The target was a TPM domain-containing protein from Alphaproteobacteria.

Target sequence: MPARCVAIAPLLLAACSLQSAATPVAQRPDGPVLDEADVFAPEAEAALDQDLTEYWRTSGVALVVFTDASLGGESIEHVANETFNEWGIGDETTKCGLLVLVAPAERTVRIEVGLGLEGDVSDVRAKRIIENAMIPLYRAGDIAGGTLAGVEELKRAAPNPPQCREGAPRDPA

Starting minibinder sequence: QDEDDKLRHAAASAIFEPDSKAGLREFLEGLLARARASLPSASPSARRRREEAIRYIEREMRELGFI

Backbone model:
């Protein structure tokens, strides 16, 4: 009595796994900017990419901007947390990562702050940056401008945090 | 203690809405127009997500009575 009851399992497994594993996040970008919602002109996107790359090199802070074409029915909190962790935003030791996630179709924005930066960008400060610098521009339809304003306020809150410097190259003593 | 710190991120979020129904219509029309205009140049991997966004915006506009 040979057993060959394995053939059916692959179909059931594939269907269930695909639904439960629906990933809200696009491919990780080569640099700090992923503009899936296409809110930046190409020149503005390139300038932001260069600016955030330089900010990372000089401060050790990894600030990532992600404009999401669609949250796919997930909450922005869930997508932002999954993206932050899956992309490994911020140095693994210093934990100096920041994510600005904008979902224009759902009209929502979120900032995630790595553990290494909680002293510089608290929940309260992140909320104030959103409400005072970003939201007024978003309401006017200027998604790119509101996002850039938020980035500038984040950089101003953590211009050169000493705890993040380890994430950059260091000379031997 | 470190494990608790790793599980909690400082974070903030907000919803943004135009102040009027006419403003919301104009906002959604603008989003839809940009999404449609960008679709022909989308990479194959991005195309599906942009099509999903278009369907989401269209569904919302129908629910609001804009289309």
């Amino acid at each position: 009595m040979p057993a060959r009851c394995v053939a059916i399992a692959p179909l059931l497994l594939a269907a269930c796994s695909l639904q439960s594993a629906a990933t809200p996040v696009a491919q990780r970008p080569d640099g700090p900017v992923l503009d899936e919602a296409d809110v930046f002109a190409p020149e503005a996107e390139a300038a932001l990419d260069q600016d955030l790359t330089e900010y990372w090199r000089t401060s050790g802070v990894a600030l990532v901007v992600f404009t999401d074409a669609s949250l796919g029915g997930e909450s922005i909190e869930h997508v932002a947390n999954e993206t932050f962790n899956e992309w490994g935003i911020g140095d693994e030791t210093t934990k100096c990562g920041l994510l600005v996630l904008v979902a224009p179709a759902e009209r929502t924005v979120r900032i995630e702050v790595g553990l290494g930066l909680e002293g510089d960008v608290s929940d309260v400060r992140a909320k104030r940056i959103i409400e005072n610098a970003m939201i007024p521009l978003y309401r006017a339809g200027d998604i790119a401008g509101g996002t850039l304003a938020g980035v500038e306020e984040l950089k101003r809150a953590a211009p050169n945090p000493p705890q993040c410097r380890e994430g950059a190259p260091r000379d031997p003593a | 203690q470190d494990e608790d710190d790793k599980l909690r991120h400082a974070a903030a979020s907000a919803i943004f809405e135009p102040d009027s129904k006419a403003g919301l219509r104009e906002f959604l029309e603008g989003l839809l127009a940009r999404a449609r205009a960008s679709l022909p140049s989308a990479s194959p991997s991005a195309r599906r997500r942009r099509e999903e966004a278009i369907r989401y915006i269209e569904r919302e506009m129908r629910e609001l009575g804009f289309i």

All structures and outcomes here were computed by a prediction model, and none was confirmed by experiment.

The first trial made four swaps in the binder: Lys6 to Trp, Ala10 to Ser, Ala12 to Ser and Phe16 to Ser. Lys6, in a loop, had no steady partner. The others lay on the binder's strand, with Ala10 against target Val113, Ala12 against target Ala126 and Lys127, and Phe16 among target Val109, Ile135, Tyr138 and Ile143. Predicted affinity fell sharply, so the starting design remained the parent, the design on which further swaps were made. The variant could not be placed reliably, perhaps because polar serines suited these largely nonpolar contacts poorly.

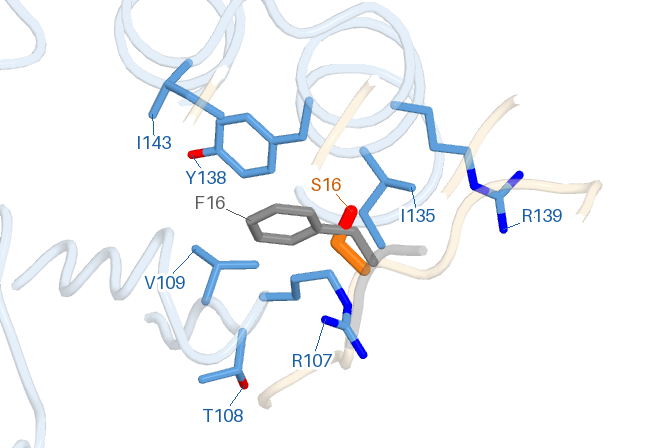
Phe16 to Ser near target Ile135, Tyr138 and Ile143, with the old side chain gray, the new one orange and target residues blue. The close-ups each come from a single predicted structure, whose polar contacts are dashed; the discussion ignores those that don't recur across predictions.

Next came Phe27 to Leu and Ala53 to Leu. Phe27, on the binder's first helix, had rested against target Arg107, Gly141 and Ile143, and Ala53, on the second, against target Ala69. The pair was predicted to be strongly deleterious and gave no dependable binding arrangement. Either losing an aromatic surface or crowding a close helix contact could have been responsible.

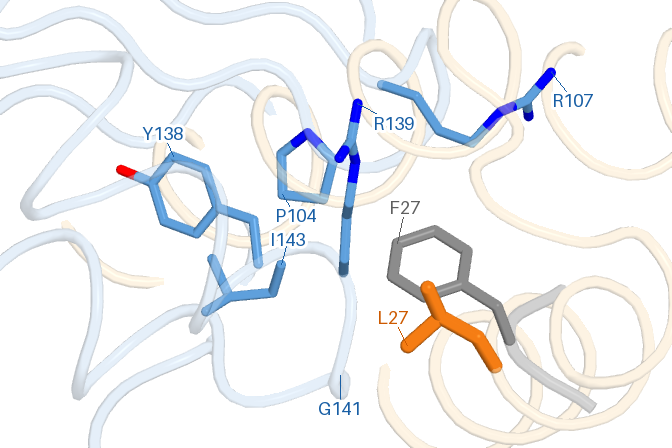
Phe27 to Leu, overlaid on the parent's pose, beside target Arg107, Gly141 and Ile143.

The third trial combined Ala12 to Trp with Glu17 to Tyr. Ala12 had paired its backbone with target Ile111, while Glu17, in the loop after the strand, formed a salt bridge with target Arg107. The variant underperformed badly in silico, and its position was uncertain. A bulky indole may not have fitted where a methyl group had met the target's helix.

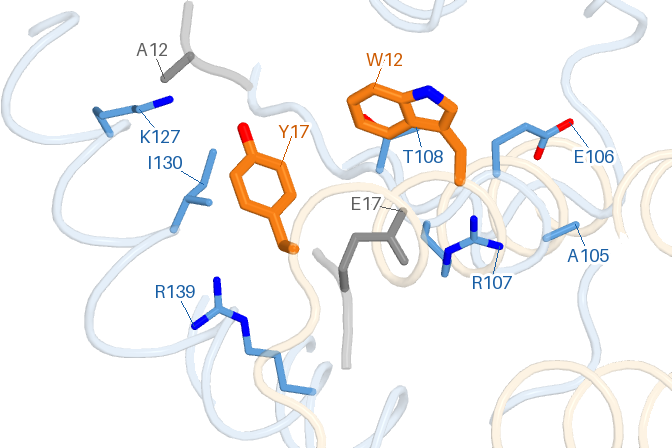
Ala12 to Trp and Glu17 to Tyr, overlaid on the parent's pose, with target Arg107, Lys127 and Ile130.

Arg8 to Leu, Phe16 to Ile, Asp19 to Val and Glu52 to Gln followed. Unlike the well-packed Phe16, the other three had only grazed the target: Arg8 at Leu115 and Glu118, Asp19 at Arg139, and Glu52 at Ser70. These swaps were expected to reduce affinity. Ile16 kept the backbone hydrogen bond to target Arg107 and, like Val19, leaned on target Arg139, but it no longer reached target Ile135 or Ile143. The shorter, branched side chain probably left that hydrophobic pocket underfilled.

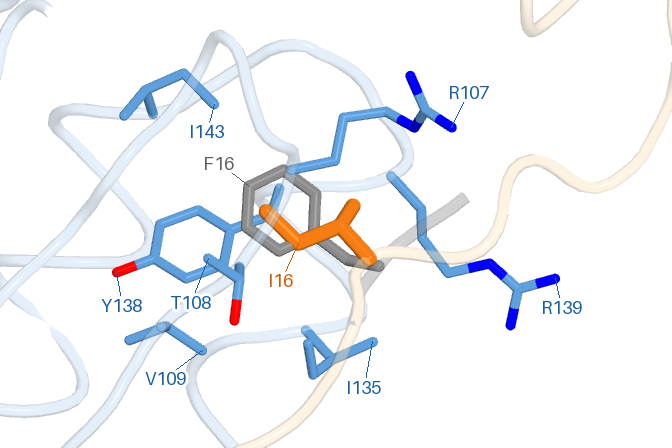
Phe16 to Ile among target Arg107, Ile135, Tyr138, Arg139 and Ile143.

The fifth trial introduced Ser13 to Tyr on the strand, with Arg50 to Ser, Glu52 to Ser and Glu60 to Asp on the second helix. Ser13 had hydrogen-bonded to target Arg110 and Arg50 to the backbone of target Glu36, while Glu52 lay near target Ser70 and Glu60 paired with target Arg107. Predicted affinity fell. Asp60 preserved the salt bridge and Ser52 bonded to target Ser70, but Tyr13 and Ser50 made only faint contacts. Binder Ala11 and Ala14 also lost interactions, suggesting that the tyrosine disturbed the strand.

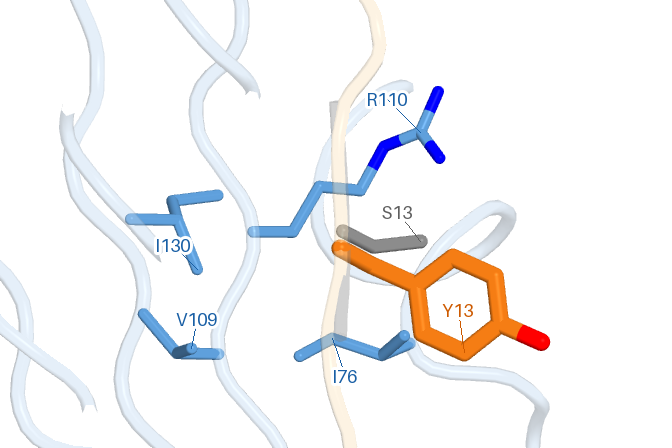
Ser13 to Tyr near target Ile76, Val109, Arg110 and Ile130.

Glu17 to Arg and Glu52 to Asp altered the loop's salt bridge to target Arg107 and the light contact with target Ser70. Together they were predicted to be neutral, and the parent was kept. Arg17 put a positive charge beside target Arg107, while Asp52 hydrogen-bonded to target Thr23 and contacts appeared elsewhere. Either the salt bridge mattered little or those gains offset its loss.

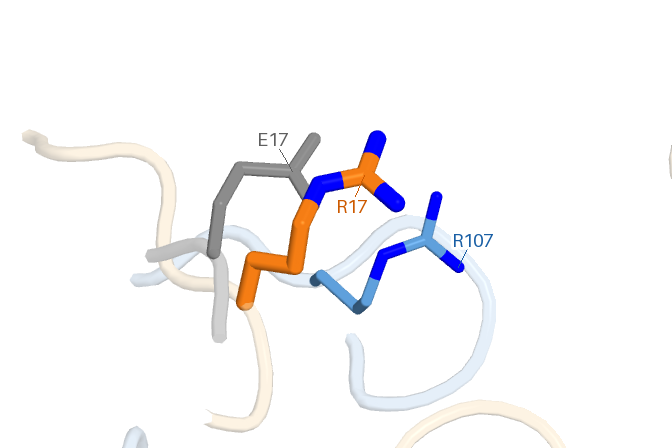
Glu17 to Arg beside target Arg107.

The seventh trial joined Asp5 to Glu with Ala10 to Ser, Ala12 to Ser and Phe16 to Ser. Asp5 had merely brushed target Leu115, whereas the strand residues had paired with target Val113, Ile111 and Arg107, respectively. The set was predicted to diminish binding greatly, and no trustworthy complex emerged. Because the same serines had appeared in the first trial with a different loop swap, they were the likely cause as a group.

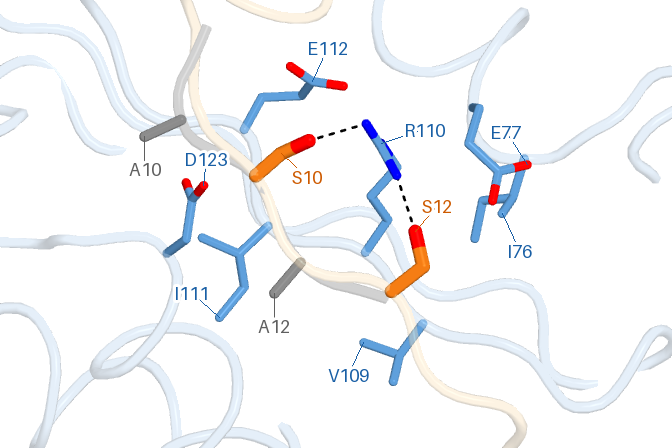
Ala10 to Ser and Ala12 to Ser with target Arg110, Ile111, Glu112 and Asp123.

Ala14 to Leu was then paired with Arg50 to Asp. Ala14 had made backbone hydrogen bonds to target Thr108 and Val109, and Arg50 had reached the backbone of target Glu36. This design underperformed in silico. Leu14 kept its bonds and added packing against target Ile130, Glu131 and Ile135, but Asp50 lost the hydrogen bond, as did binder His9 with target Glu112. A carboxylate near the acidic target Glu36 and Asp38 may have outweighed any benefit from the leucine.

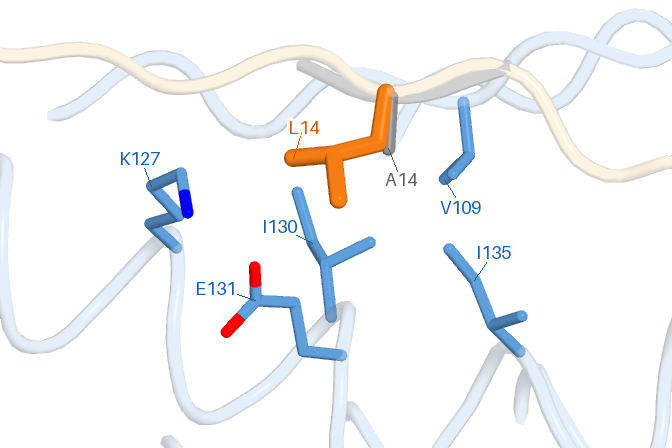
Ala14 to Leu near target Val109, Ile130, Glu131 and Ile135.

In the ninth trial, Arg8 to Gln changed a marginal contact with target Leu115 and Glu118, and Phe16 to Glu changed the residue in the hydrophobic pocket. Predicted affinity fell steeply, leaving no reliable contacts to inspect. The cost of burying a negative charge among nonpolar side chains was a plausible explanation.

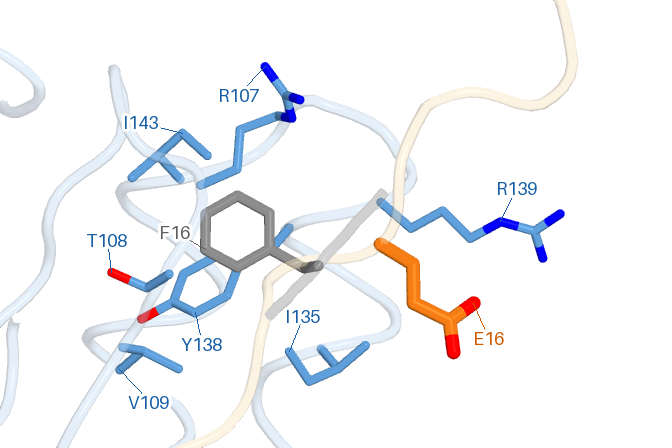
Phe16 to Glu with target Val109, Ile135, Tyr138 and Ile143.

The tenth trial comprised Ala12 to Leu, Ser13 to Asp, Pro18 to Tyr and Arg50 to Gly. On the target, Ala12 had touched Ala126 and Lys127, Ser13 had bonded to Arg110, Pro18 had skimmed Arg107 and Arg139, and Arg50 had bonded to Glu36. The combination was expected to reduce affinity severely, and its placement was unresolved. Crowding at position 12 or a helix-weakening glycine at position 50 might have contributed.

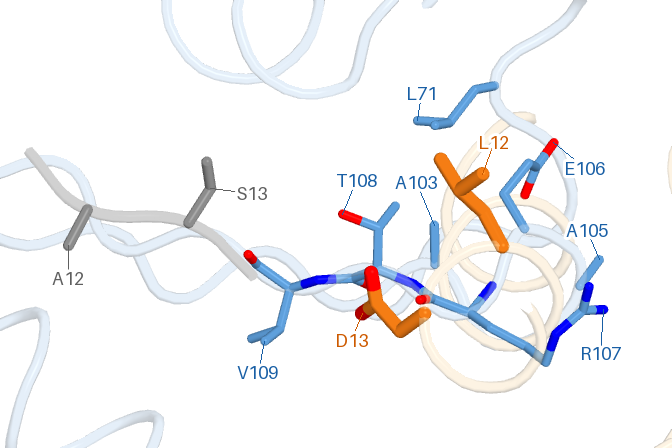
Ala12 to Leu and Ser13 to Asp, overlaid on the parent's pose, with target Arg107, Thr108 and Val109.

Ala10 to Ser and Phe16 to Leu changed opposite ends of the strand, one lying against target Val113 and Glu118, the other in the pocket. The two swaps were predicted to be highly deleterious. Both residues kept their backbone pairing, but Ser10 lost target Glu118 while bonding to target Val121, and Leu16 packed only against target Arg107 and Tyr138. Hydrophobicity alone seemed unable to replace the ring's reach, although the serine may have shared the blame.

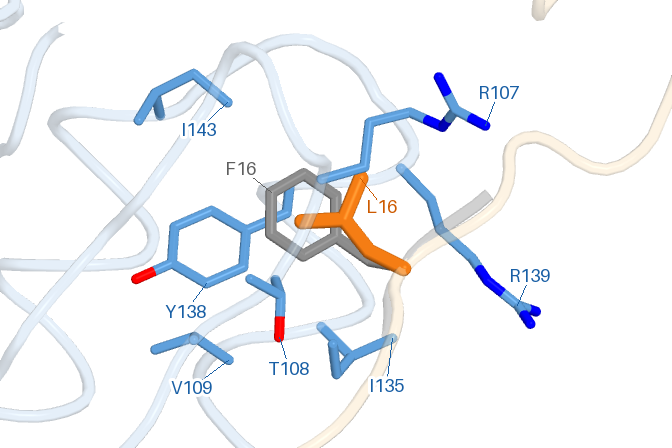
Phe16 to Leu among target Arg107, Ile135, Tyr138 and Ile143.

The twelfth trial made Lys6 to Ile, at a loop position without a regular partner, and Phe16 to Asp, where the ring had met target Ile135, Tyr138 and Ile143. The variant underperformed by a wide margin in silico and found no convincing pose. Like glutamate, aspartate probably brought an unwelcome charge to the pocket while filling little of it.

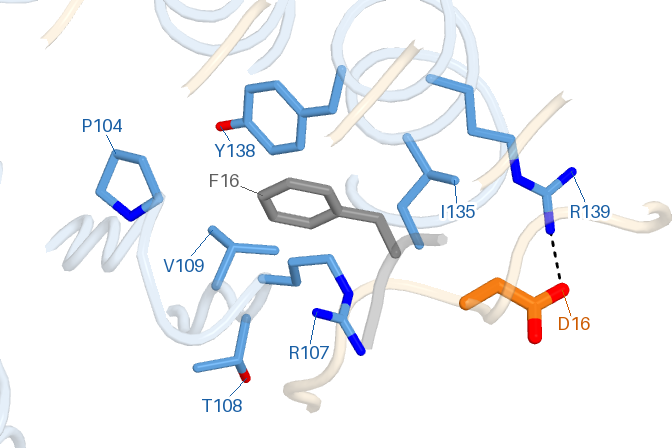
Phe16 to Asp near target Arg107, Val109, Ile135 and Tyr138.

Ala10 to Lys, Phe16 to Tyr, Arg49 to Asp and Glu52 to Pro came next. Ala10 and Phe16 had anchored the strand to target Val113 and Arg107, Arg49 had formed a salt bridge with target Glu36, and Glu52 had scarcely reached target Ser70. Predicted affinity fell far below the parent's. Lys10 lost its backbone pairing, Tyr16 missed target Val109 and Ile143, Asp49 faced the like charge of target Glu36, and Pro52 had no lasting contact. Any of these changes, or proline's strain on the helix, could have mattered.

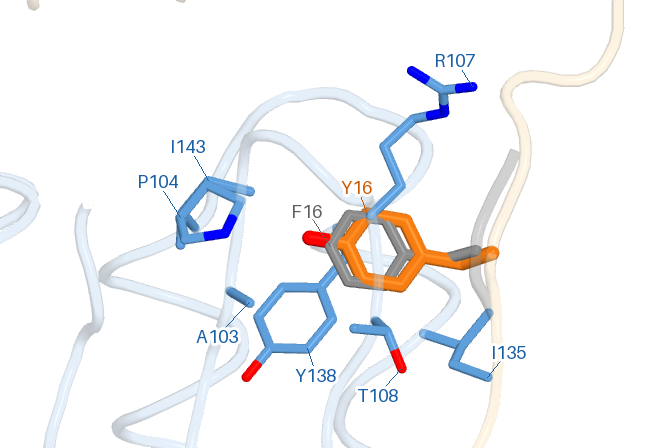
Phe16 to Tyr among target Arg107, Thr108, Ile135 and Tyr138.

The fourteenth trial brought Glu17 to Met, Leu28 to Ile, Leu31 to Phe and Arg50 to Glu. Glu17 and, faintly, Leu28 had contacted target Arg107, Leu31 had sat against target Pro104, and Arg50 had bonded to target Glu36. The swaps were predicted to diminish binding substantially. No credible pose was available to explain why, though an acid at position 50 or extra bulk on the first helix was a reasonable suspect.

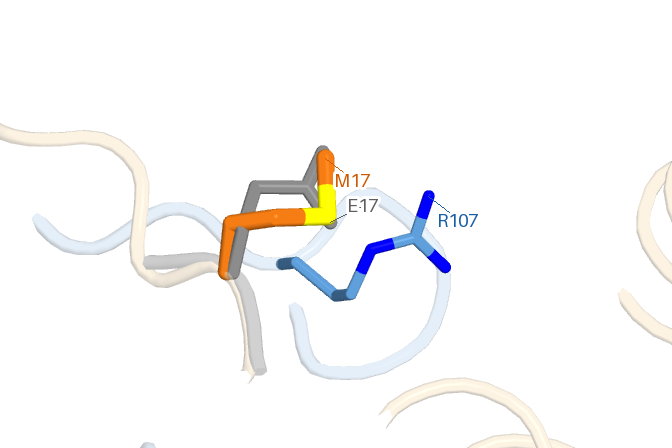
Glu17 to Met beside target Arg107.

Lys6 to Trp, Ala12 to Leu, Glu17 to Trp and Leu31 to Phe were then made together. Lys6 had no fixed partner, while the others had touched target Ala126, Arg107 and Pro104, respectively. The result was a large fall in predicted affinity, with the binder's location in doubt. Every replacement of Ala12 had now accompanied a large loss, hinting at a tight nonpolar site, although none was tested alone.

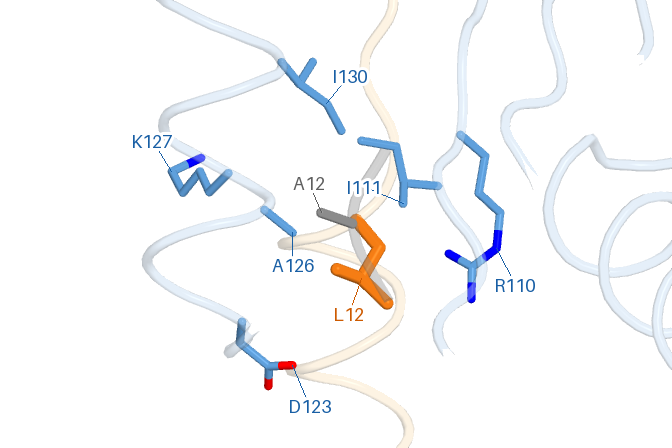
Ala12 to Leu near target Ile111, Ala126, Lys127 and Ile130.

The sixteenth trial paired His9 to Asn with Arg50 to Lys. His9, just before the strand, had hydrogen-bonded to target Glu112, and Arg50 to the backbone of target Glu36. The pair was predicted to be beneficial, and this variant became the parent. Asn9 settled against target Glu112 and Val113, while Lys50 kept the bond to Glu36 and added a salt bridge to target Asp38. Binder Arg34 also engaged Asp38, though binder Ser13 lost its hydrogen bond to target Arg110. Better pairing with the acidic loop may have helped, but the two swaps' effects could not be separated.

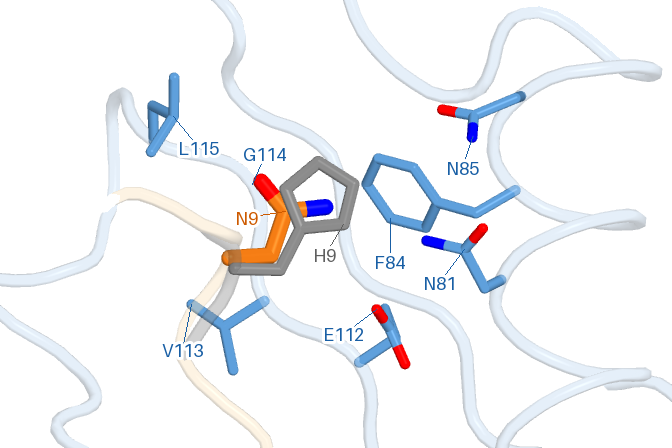
His9 to Asn near target Phe84, Glu112 and Val113.

On this parent, Ser38 to Thr and Tyr56 to Leu changed both helices. Binder Ser38 had hydrogen-bonded to target Asp38, and Tyr56 had lain against target Ala105 and Glu106. Predicted affinity was essentially unchanged, so the variant was not adopted. Thr38 kept the bond and added packing, whereas Leu56 only grazed target Glu106. A small gain and a small loss may have cancelled.

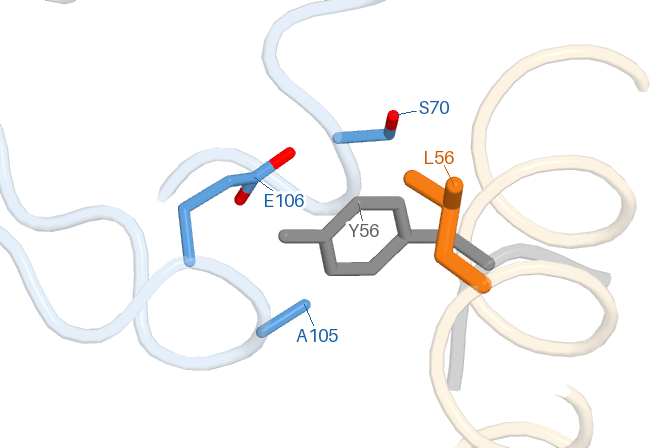
Tyr56 to Leu with target Ser70, Ala105 and Glu106.

The eighteenth trial combined Pro18 to Ile, Asp19 to Asn, Glu52 to Ala and Tyr56 to Leu. In the parent, Asp19 formed a salt bridge with target Arg139, which Pro18 brushed. Glu52 skimmed target Ser70 and Gly72, and Tyr56 covered target Ala105 and Glu106. The variant outperformed the parent in silico, and all four swaps were carried forward. Asn19 packed against target Arg139 and hydrogen-bonded to it, including backbone to backbone. Leu56 retained the tyrosine's partners, Ile18 and Ala52 stayed peripheral, and binder Glu17 lost its salt bridge. A closer fit of the loop was a plausible reason, though no single swap could be credited.

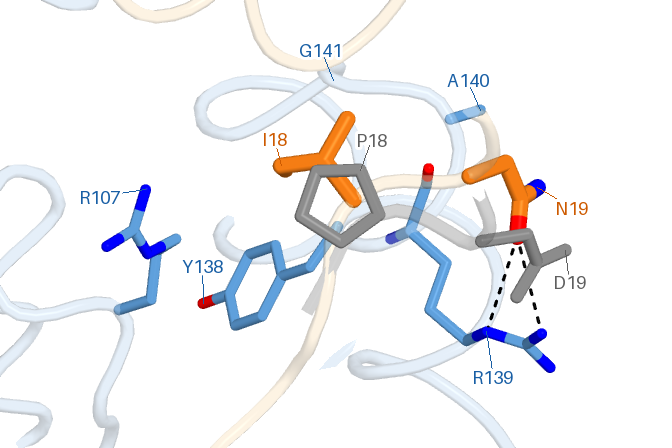
Asp19 to Asn and Pro18 to Ile near target Arg107, Tyr138, Arg139 and Gly141.

Ala11 to Leu and Asn19 to Arg followed. Ala11 had rested on target Glu112 and bonded through its backbone to target Asp123, while Asn19 held target Arg139. These swaps were expected to reduce affinity greatly, and the parent stayed. The binder shifted, neither new residue found a stable partner, and binder Ala10 lost its pairing with target Val113. Leucine may have dislodged the strand, or the new arginine may have been repelled by target Arg139.

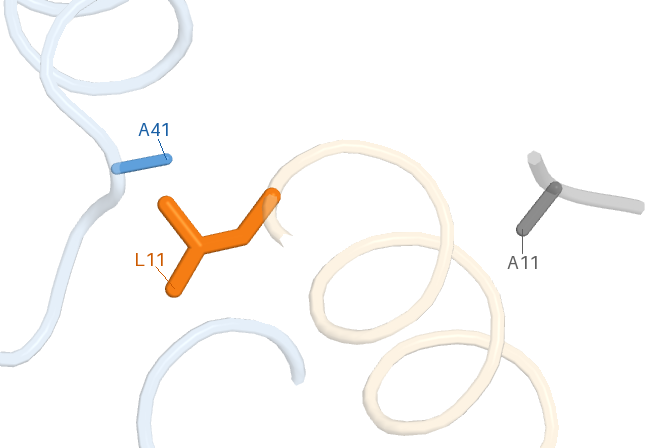
Ala11 to Leu with target Ala41, the parent overlaid on the variant's pose.

The best design overall came from the eighteenth trial and carried His9 to Asn, Pro18 to Ile, Asp19 to Asn, Arg50 to Lys, Glu52 to Ala and Tyr56 to Leu. It far outperformed the starting design in silico, and its interface was predicted with confidence.

Final minibinder sequence: QDEDDKLRNAAASAIFEINSKAGLREFLEGLLARARASLPSASPSARRRKEAAIRLIEREMRELGFI

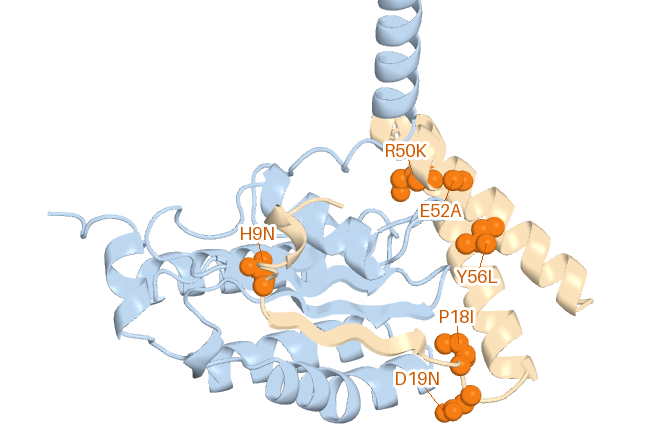
The whole final complex, with the target pale blue, the binder pale orange and side chains that differ from the start as orange spheres.

For this target, the predictions favored a binder strand paired backbone to backbone with target Arg107, Val109, Ile111 and Val113. They preferred small residues along it, with alanine at binder positions 10 to 12 and serine at 13, followed by Phe16 reaching target Ile135, Tyr138 and Ile143. Asparagines at positions 9 and 19 suited the flanking loops. On the helices, the favored design kept hydrophobic Phe27, Leu31, Leu56 and Ile57 around target Pro104 and Ala105, an acid at position 60 facing target Arg107, and basic Arg34, Arg49 and Lys50 facing target Glu36 and Asp38. Binder positions 17, 18, 38, 52 and 56 accepted some change.

The predictions disfavored replacing Phe16, putting bulky or polar side chains at positions 10 to 12, and placing acids at positions 49 and 50. Since swaps always came in groups, each of these preferences was an inference from their combined effects.